Q: The target is a gp53-like domain-containing protein from Bacteroides.

Target sequence: MSGQSLGQNGYVKYSNGLLIQWGKQPGSTASTVTIYLPTSFYDTNYVIHGCIIKDAYDENVYTATSLVNPTVSSFKMDRNFGSSSGTGVSRAKYSWMAIGRWK

Starting minibinder: SNLSPRAQRIAARLAEALKKYAKEIGISEKEAEEFARILMELFSDENGNPPETIPYPDKNGKIITVTPEEFPDFFLLSLEKKLKEIN

The two are predicted to dock like this:
């Protein structure tokens, strides 16, 4: 292990070059938000996993994970939801995890 | 831990995925278990329940949805892809 920060937004650097980062995005009214990574990836070839933190108002809502305009230090998240009743901008909190390399 | 029993079972499967590569990434089995728990807590709600679905980018970048029980298999695929790119 080559470094870490285990907070709510954190990372672990592994000795072989693997870097896993994570965080929580507070709720927002914006349709797109920029997520700033706790530390930089070596390149933009990283994978993002995420899920919404549902509240009680709509259990069928989901948010697509965005790879729009990734940089080594940030990525953009589109906050769209879909449901049986239609689509719109999600206001929900969002947890994310990113997997890539640091060297 | 505040994980529900369902989330604990999923975390155990995430831990098994990490353990497959423990030597390569330089962690103990105990560290793999602790990290899997951190990941599961990240995605679980404040009552420790996993989400109903998890978005996952396929090999073409298209977002698909998977169940939380399926997520450890997709996490393993993402991990293997990155480890191959490192090597």
């Amino acid at each position: 292990m080559s470094g870490q920060s285990l907070g709510q937004n954190g990372y672990v650097k592994y000795s072989n070059g693997l870097l896993i980062q994570w965080g929580k995005q507070p709720g927002s009214t914006a349709s797109t938000v920029t997520i700033y990574l706790p530390t930089s990836f070596y390149d933009t070839n990283y994978v993002i996993h995420g899920c919404i933190i549902k509240d009680a108002y709509d259990e069928n809502v989901y948010t697509a994970t965005s790879l729009v305009n990734p940089t080594v230090s940030s990525f953009k998240m589109d906050r769209n939801f879909g449901s049986s009743s239609g689509t719109g901008v999600s206001r929900a909190k969002y947890s994310w995890m990113a997997i890539g390399r640091w060297k | 831990s505040n994980l529900s029993p369902r989330a604990q079972r999923i975390a155990a499967r995430l831990a098994e995925a990490l353990k497959k590569y423990a030597k390569e990434i330089g962690i103990s089995e105990k560290e793999a278990e602790e990290f899997a728990r951190i990941l599961m807590e990240l995605f679980s709600d404040e009552n420790g329940n996993p989400p109903e679905t998890i978005p996952y980018p396929d090999k073409n970048g298209k977002i698909i949805t998977v169940t939380p029980e399926e997520f450890p298999d997709f996490f393993l695929l993402s991990l293997e892809k990155k480890l191959k790119e490192i090597n």

A: Every structure and outcome here comes from computational prediction, with nothing measured in a lab.

Q: The first design makes E24->Y and I25->W in the binder's helix 1. E24 only grazes target N16, while I25 rests against target Y14 and N16. How does it fare?

A: The pair is predicted to be damaging, and the binder no longer has a reliable placement on the target. Tryptophan may be too bulky for the space isoleucine fills, though either mutation could be responsible.

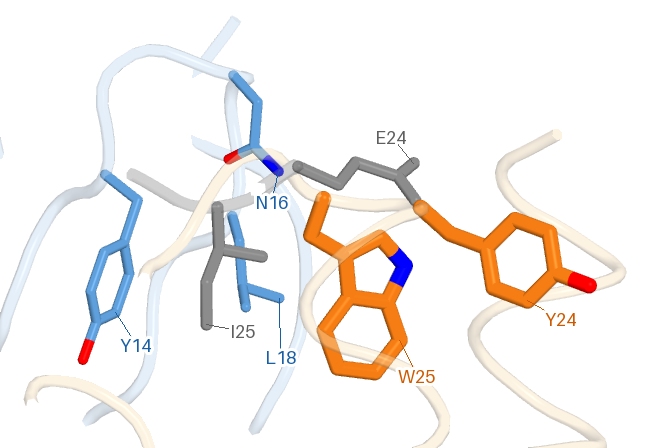
Binder I25->W and E24->Y are shown with old side chains in gray, new ones in orange, and target Y14, N16 and L18 in blue. Throughout, dashed lines are the polar contacts of just the one model drawn; the text counts only contacts that most of the models share.

Q: What about G26->Y with E85->D? Loop residue G26 brushes target M1 and S15, and E85 in helix 3 hydrogen-bonds to target N45.

A: This is also predicted to be damaging, leaving the binding mode uncertain. The loop may need glycine's flexibility, or the shorter aspartate may fall short of target N45.

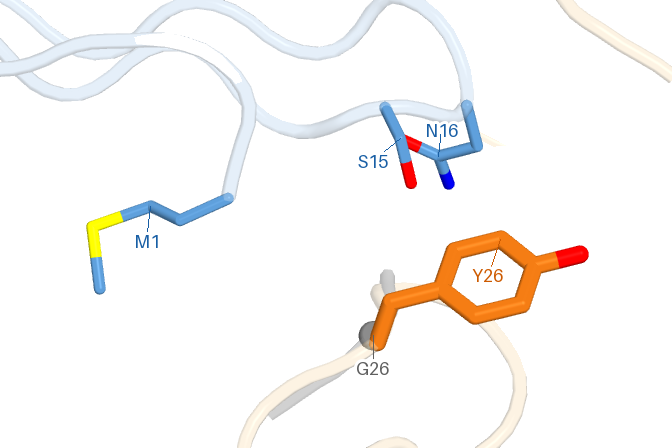
Binder G26->Y is shown with target M1, S15 and N16.

Q: E41 in helix 2 lightly touches target K24, and S78 in helix 3 hydrogen-bonds to target H49. What do E41->R and S78->M do?

A: They are predicted to be tolerated, with no real gain, so the start remains the best design so far. R41 still only skims target K24. M78 trades the hydrogen bond for packing against target I99, and binder P55 gains a backbone hydrogen bond to target H49. These changes may offset one another.

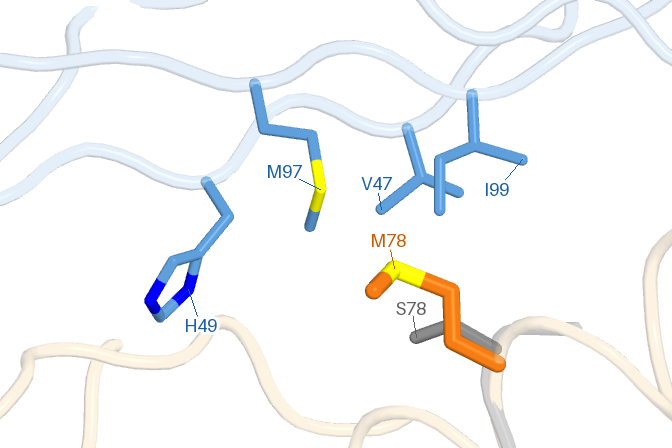
Binder S78->M is shown with target V47, H49, M97 and I99.

Q: And F35->I with F43->M, both in helix 2? F35 lies against target V12, I20 and W22, and F43 against target G50, C51 and S95.

A: The prediction is that they are tolerated, and neither is carried forward. I35 makes only glancing contact with target L6, V12 and Y14, while M43 meets target C51 and M97. Binder L39 picks up target W22 and binder F71 picks up target M97, so neighbors may compensate for the lost rings.

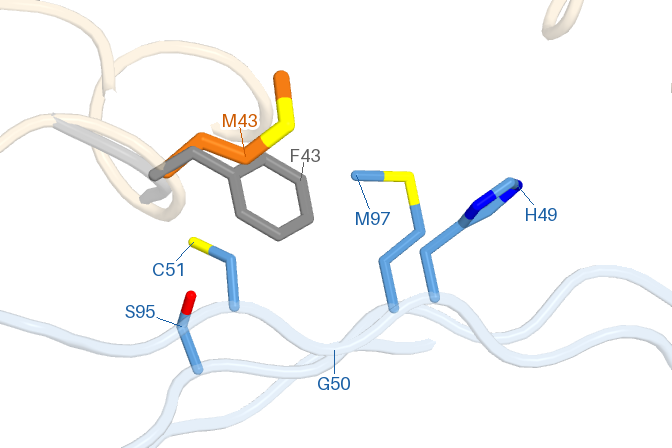
Binder F43->M is shown with target H49, G50, C51, S95 and M97.

Q: Suppose F35->M changes that same contact with target V12, I20 and W22, alongside I86->R in helix 3, where I86 leans on target L18?

A: That design is predicted to be damaging, and no dependable complex emerges. Since position 35 accepts isoleucine in another pairing, suspicion falls on the charged arginine beside a target leucine, but its effect is not isolated.

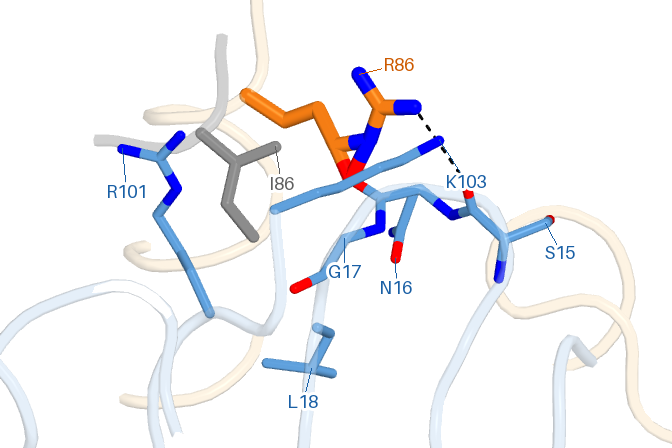
Binder I86->R is shown with target G17, L18, R101 and K103.

Q: How about I27->V with E85->Y? Loop residue I27 sits against target Y14, and E85 has its hydrogen bond to target N45.

A: Together they are predicted to be damaging, with the binder's position unresolved. Valine may reach target Y14 less well, and tyrosine may be a poor substitute for glutamate near target N45.

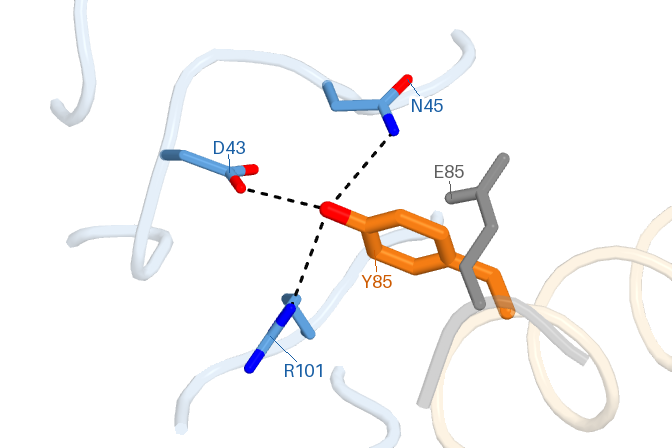
Binder E85->Y is shown with target D43, N45 and R101.

Q: E31 in helix 2 contacts target M1. What happens with E31->Y alone?

A: It is predicted to be tolerated and is not kept. The tyrosine skims target M1, Q4, L6, V12 and Y14 without settling firmly against any, which may be why the larger side chain adds nothing.

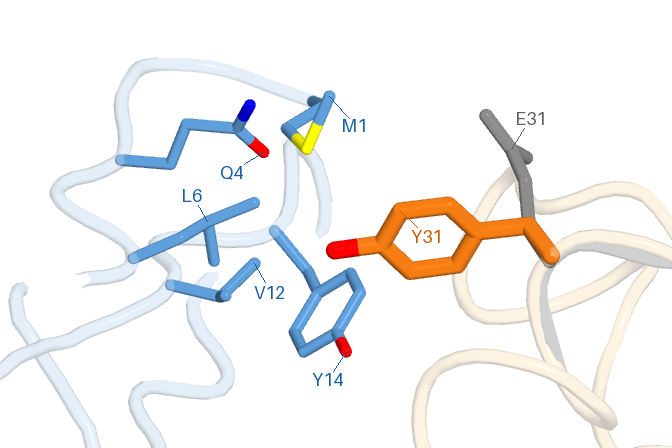
Binder E31->Y is shown with target M1, Q4, L6, V12 and Y14.

Q: And I86->D alone, replacing the isoleucine that meets target L18?

A: This mutation is predicted to be damaging, and it yields no trustworthy arrangement of the chains. Aspartate is short, charged and ill suited to covering a leucine. Together with the arginine design, this suggests that position 86 needs a nonpolar side chain.

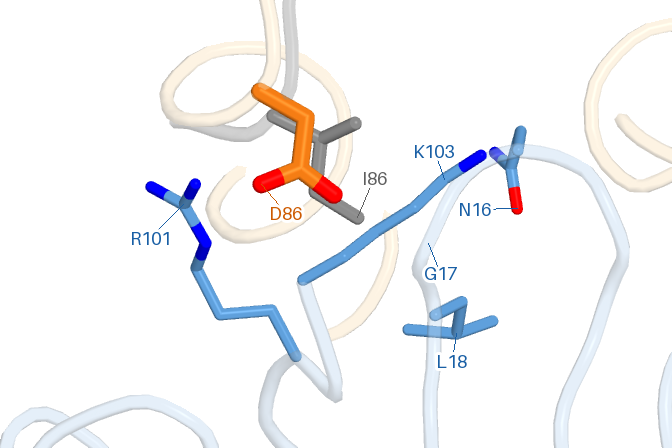
Binder I86->D, laid onto the earlier design's pose, is shown with target N16, G17, L18, R101 and K103.

Q: What of G26->F with F71->S? G26 is just within reach of target M1 and S15, and F71 in helix 3 presses against target H49.

A: The combination is predicted to be damaging, and its contacts cannot be read reliably. Serine would give up the ring's packing, while phenylalanine could strain a loop shaped around glycine. Either might be enough.

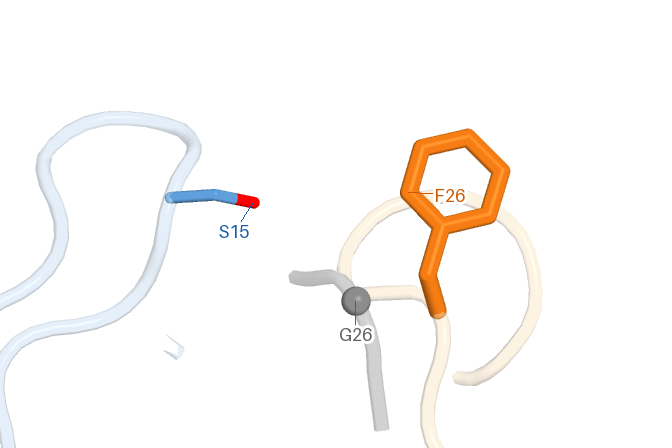
Binder G26->F, laid onto the earlier design's pose, is shown with target S15.

Q: Binder F43 covers target G50, C51 and S95, and F75 in helix 3 covers target M97 and I99. How do F43->M and F75->L fare?

A: They are predicted to be damaging, with no convincing docked structure. F43->M is tolerated alongside F35->I, which points toward F75->L, or toward the cost of removing both rings from neighboring parts of the target's sheet.

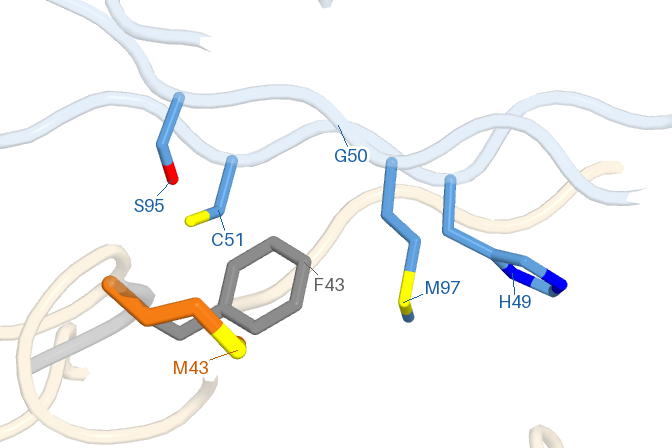
Binder F43->M is shown with target H49, G50, C51, S95 and M97.

Q: What does E85->G do by itself, at the position that hydrogen-bonds to target N45?

A: It is predicted to be damaging, and the binder's placement becomes doubtful. Glycine has no side chain to make that bond and also tends to loosen a helix, so both effects may contribute.

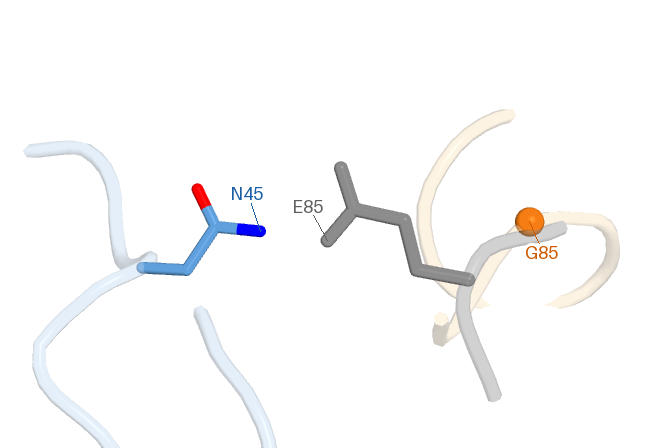
Binder E85->G is shown with target N45.

Q: And E85->L, at that same partner of target N45?

A: Leucine too is predicted to be damaging, again without a clear binding mode. It suits helices well, so helix stability alone is an unlikely explanation. Every replacement tried here fits the idea that glutamate's reach and polar tip matter in the starting design.

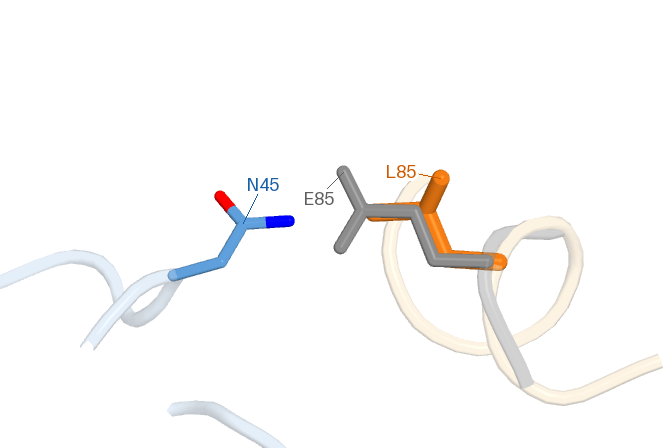
Binder E85->L is shown with target N45.

Q: What about E24->S with K82->L? E24 grazes target N16. K82 in helix 3 hydrogen-bonds to the backbone of target N45 and lies along target I99.

A: This pair is predicted to be damaging and gives no reliable complex, so the start is still the best design so far. Leucine may lose lysine's hydrogen bond without fitting well enough to compensate, or serine may weaken helix 1.

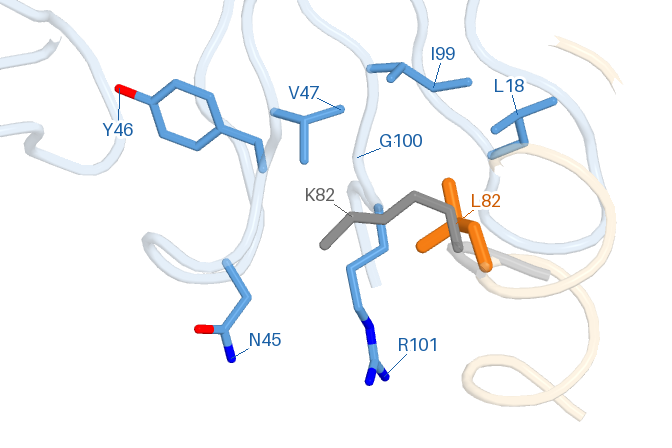
Binder K82->L is shown with target L18, N45, I99 and G100.

Q: Loop residue E52 forms a salt bridge with target K54, and binder K82 contacts target N45 and I99. What comes of E52->Q with K82->I?

A: They are predicted to be strongly advantageous, and both carry forward in the new best design so far. Q52 hydrogen-bonds to target K54, and I82 nestles against target L18, I99 and G100. Binder K81 takes over the bond to the backbone of target N45, while binder I25 shifts from target N16 to L18.

Better coverage of a nonpolar patch is a plausible reason, though neither mutation is tested alone. The leucine design shows that a nonpolar residue here is no guarantee: isoleucine's branching or the accompanying mutations may make the difference.

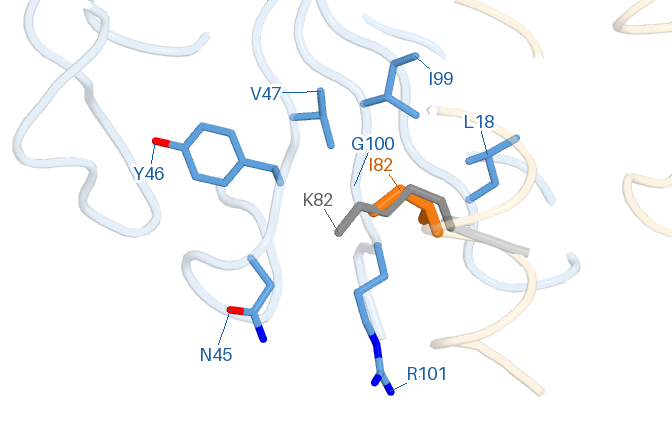
Binder K82->I is shown with target L18, N45, I99 and G100.

Q: From there, what do S78->M and I82->Q do? S78 now touches target V47 and hydrogen-bonds to target H49, and I82 covers target L18, I99 and G100.

A: They are predicted to be severely damaging and are dropped. M78 keeps target V47 but loses the hydrogen bond, and Q82 keeps target I99 and G100 but loses L18. Binder I25 also leaves target L18 for N16, and binder K81 loses its bond to target N45. New contacts from helix 2 to target W22 and K24 apparently do not compensate. Since S78->M is tolerated in an earlier pairing, polar glutamine uncovering target L18 is the likelier cause.

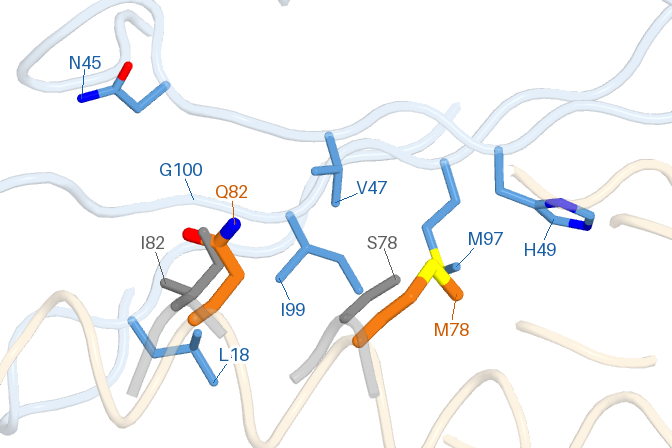
Binder I82->Q and S78->M are shown with target L18, V47, H49, I99 and G100.

Q: What about F35->H alone, where the phenylalanine rests on target V12, I20 and W22?

A: It is predicted to be advantageous and joins the best design so far. H35 sits against target V12 and Y14 and hydrogen-bonds to target Q4 and Y14. Binder I25 gains backbone hydrogen bonding with target S15 and contact with N16, although binder K81 loses its bond to target N45. Histidine probably suits this spot because it keeps a flat ring while offering nitrogens to polar neighbors.

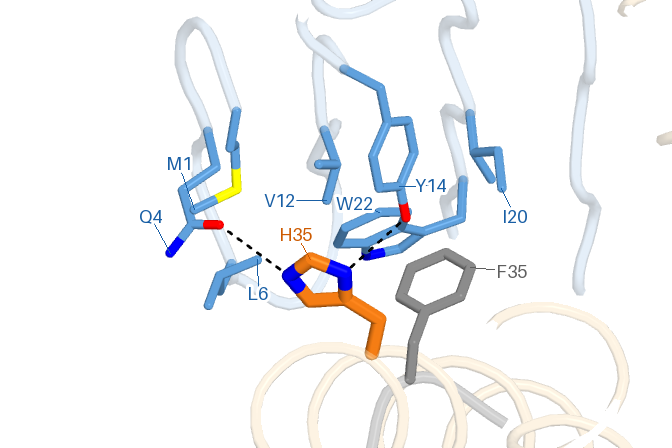
Binder F35->H is shown with target Q4, V12, Y14, I20 and W22.

Q: And L42->T with Y56->V? L42 in helix 2 contacts target W22, G23, K24 and S95, with a backbone hydrogen bond to S95. Y56 in strand 1 leans on target H49.

A: The pair is predicted to be advantageous, so both mutations are kept. T42 stays against target W22 and G23, and its backbone bonds to target K24 and S95. Binder S44 adds a backbone bond to target K24, while V56 hardly reaches target H49. Binder G26 and H35 lose their hydrogen bonds to target M1 and Q4 respectively, and binder F75 loses target I20. The smaller threonine may let the backbone approach more closely, but the credit cannot be divided between the mutations.

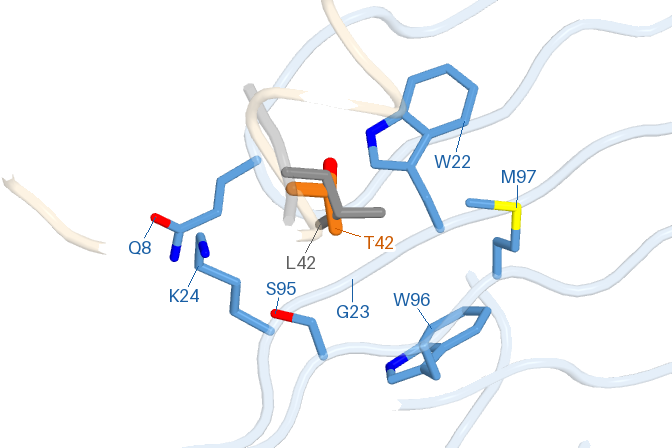
Binder L42->T is shown with target W22, G23, K24 and S95.

Q: How do E24->T and P55->V fare? E24 still brushes target N16, and P55 in strand 1 rests on target G50.

A: They are predicted to be tolerated and are not carried forward. T24 remains marginal to target N16. V55, which has the amide hydrogen that proline lacks, makes a backbone-to-backbone hydrogen bond with target G50. Binder V56 and P57 settle against target H49 and binder F75 regains target I20, while binder S78 loses target V47. The contacts do not explain why no net benefit follows.

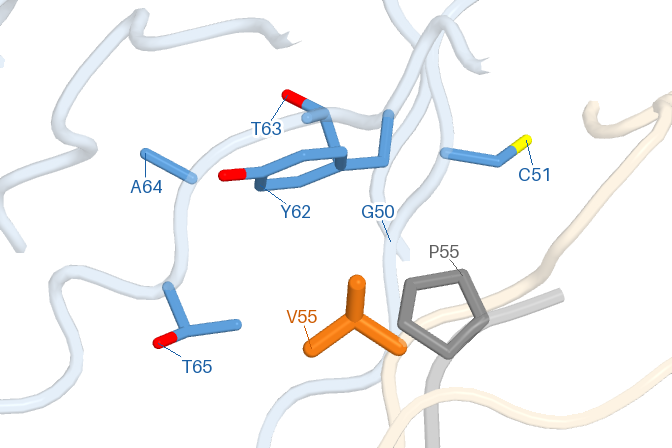
Binder P55->V is shown with target G50, C51, T63 and T65.

Q: Which design ranks best overall?

A: The one carrying F35->H, L42->T, E52->Q, Y56->V and K82->I. It is predicted to be far better than the start, with a confidently modelled interface.

Its sequence: SNLSPRAQRIAARLAEALKKYAKEIGISEKEAEEHARILMETFSDENGNPPQTIPVPDKNGKIITVTPEEFPDFFLLSLEKILKEIN

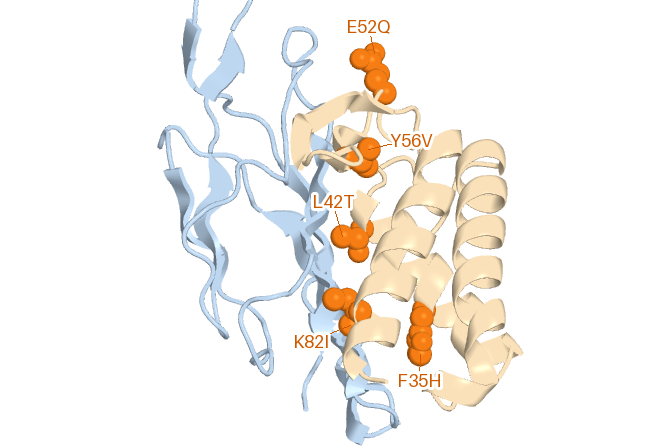
The whole final complex is shown with the target in pale blue, the binder in pale orange, and side chains that differ from the start as orange spheres.

Q: What does this target want from a binder?

A: The predictions favor nonpolar cover across the target's strands. In helix 3, binder L79, I82, L83 and I86 gather around target L18, with I82 also reaching target I99 and G100. The rings of binder F43, F71 and F75 surround target M97 and extend to target H49 and I99, while binder I38 and L39 cover target W22. Binder I25 and I27 supply medium-sized, branched side chains against target Y14.

Polar groups are favored where they have a partner: histidine at binder position 35 for target Y14, and serine at 78 for target H49, though the latter is replaceable in one setting. Compact threonine at 42 accompanies backbone bonds to target K24 and S95. Glutamate at 85 is worth keeping, although its bond to target N45 is not among the final design's main contacts.

The predictions argue most directly against aspartate at binder position 86 and glycine or leucine at 85. Less certainly, because the mutations come in pairs, they disfavor bulky rings at 25 and 26, loss of the rings at 71 and 75, arginine at 86, and glutamine or leucine at 82.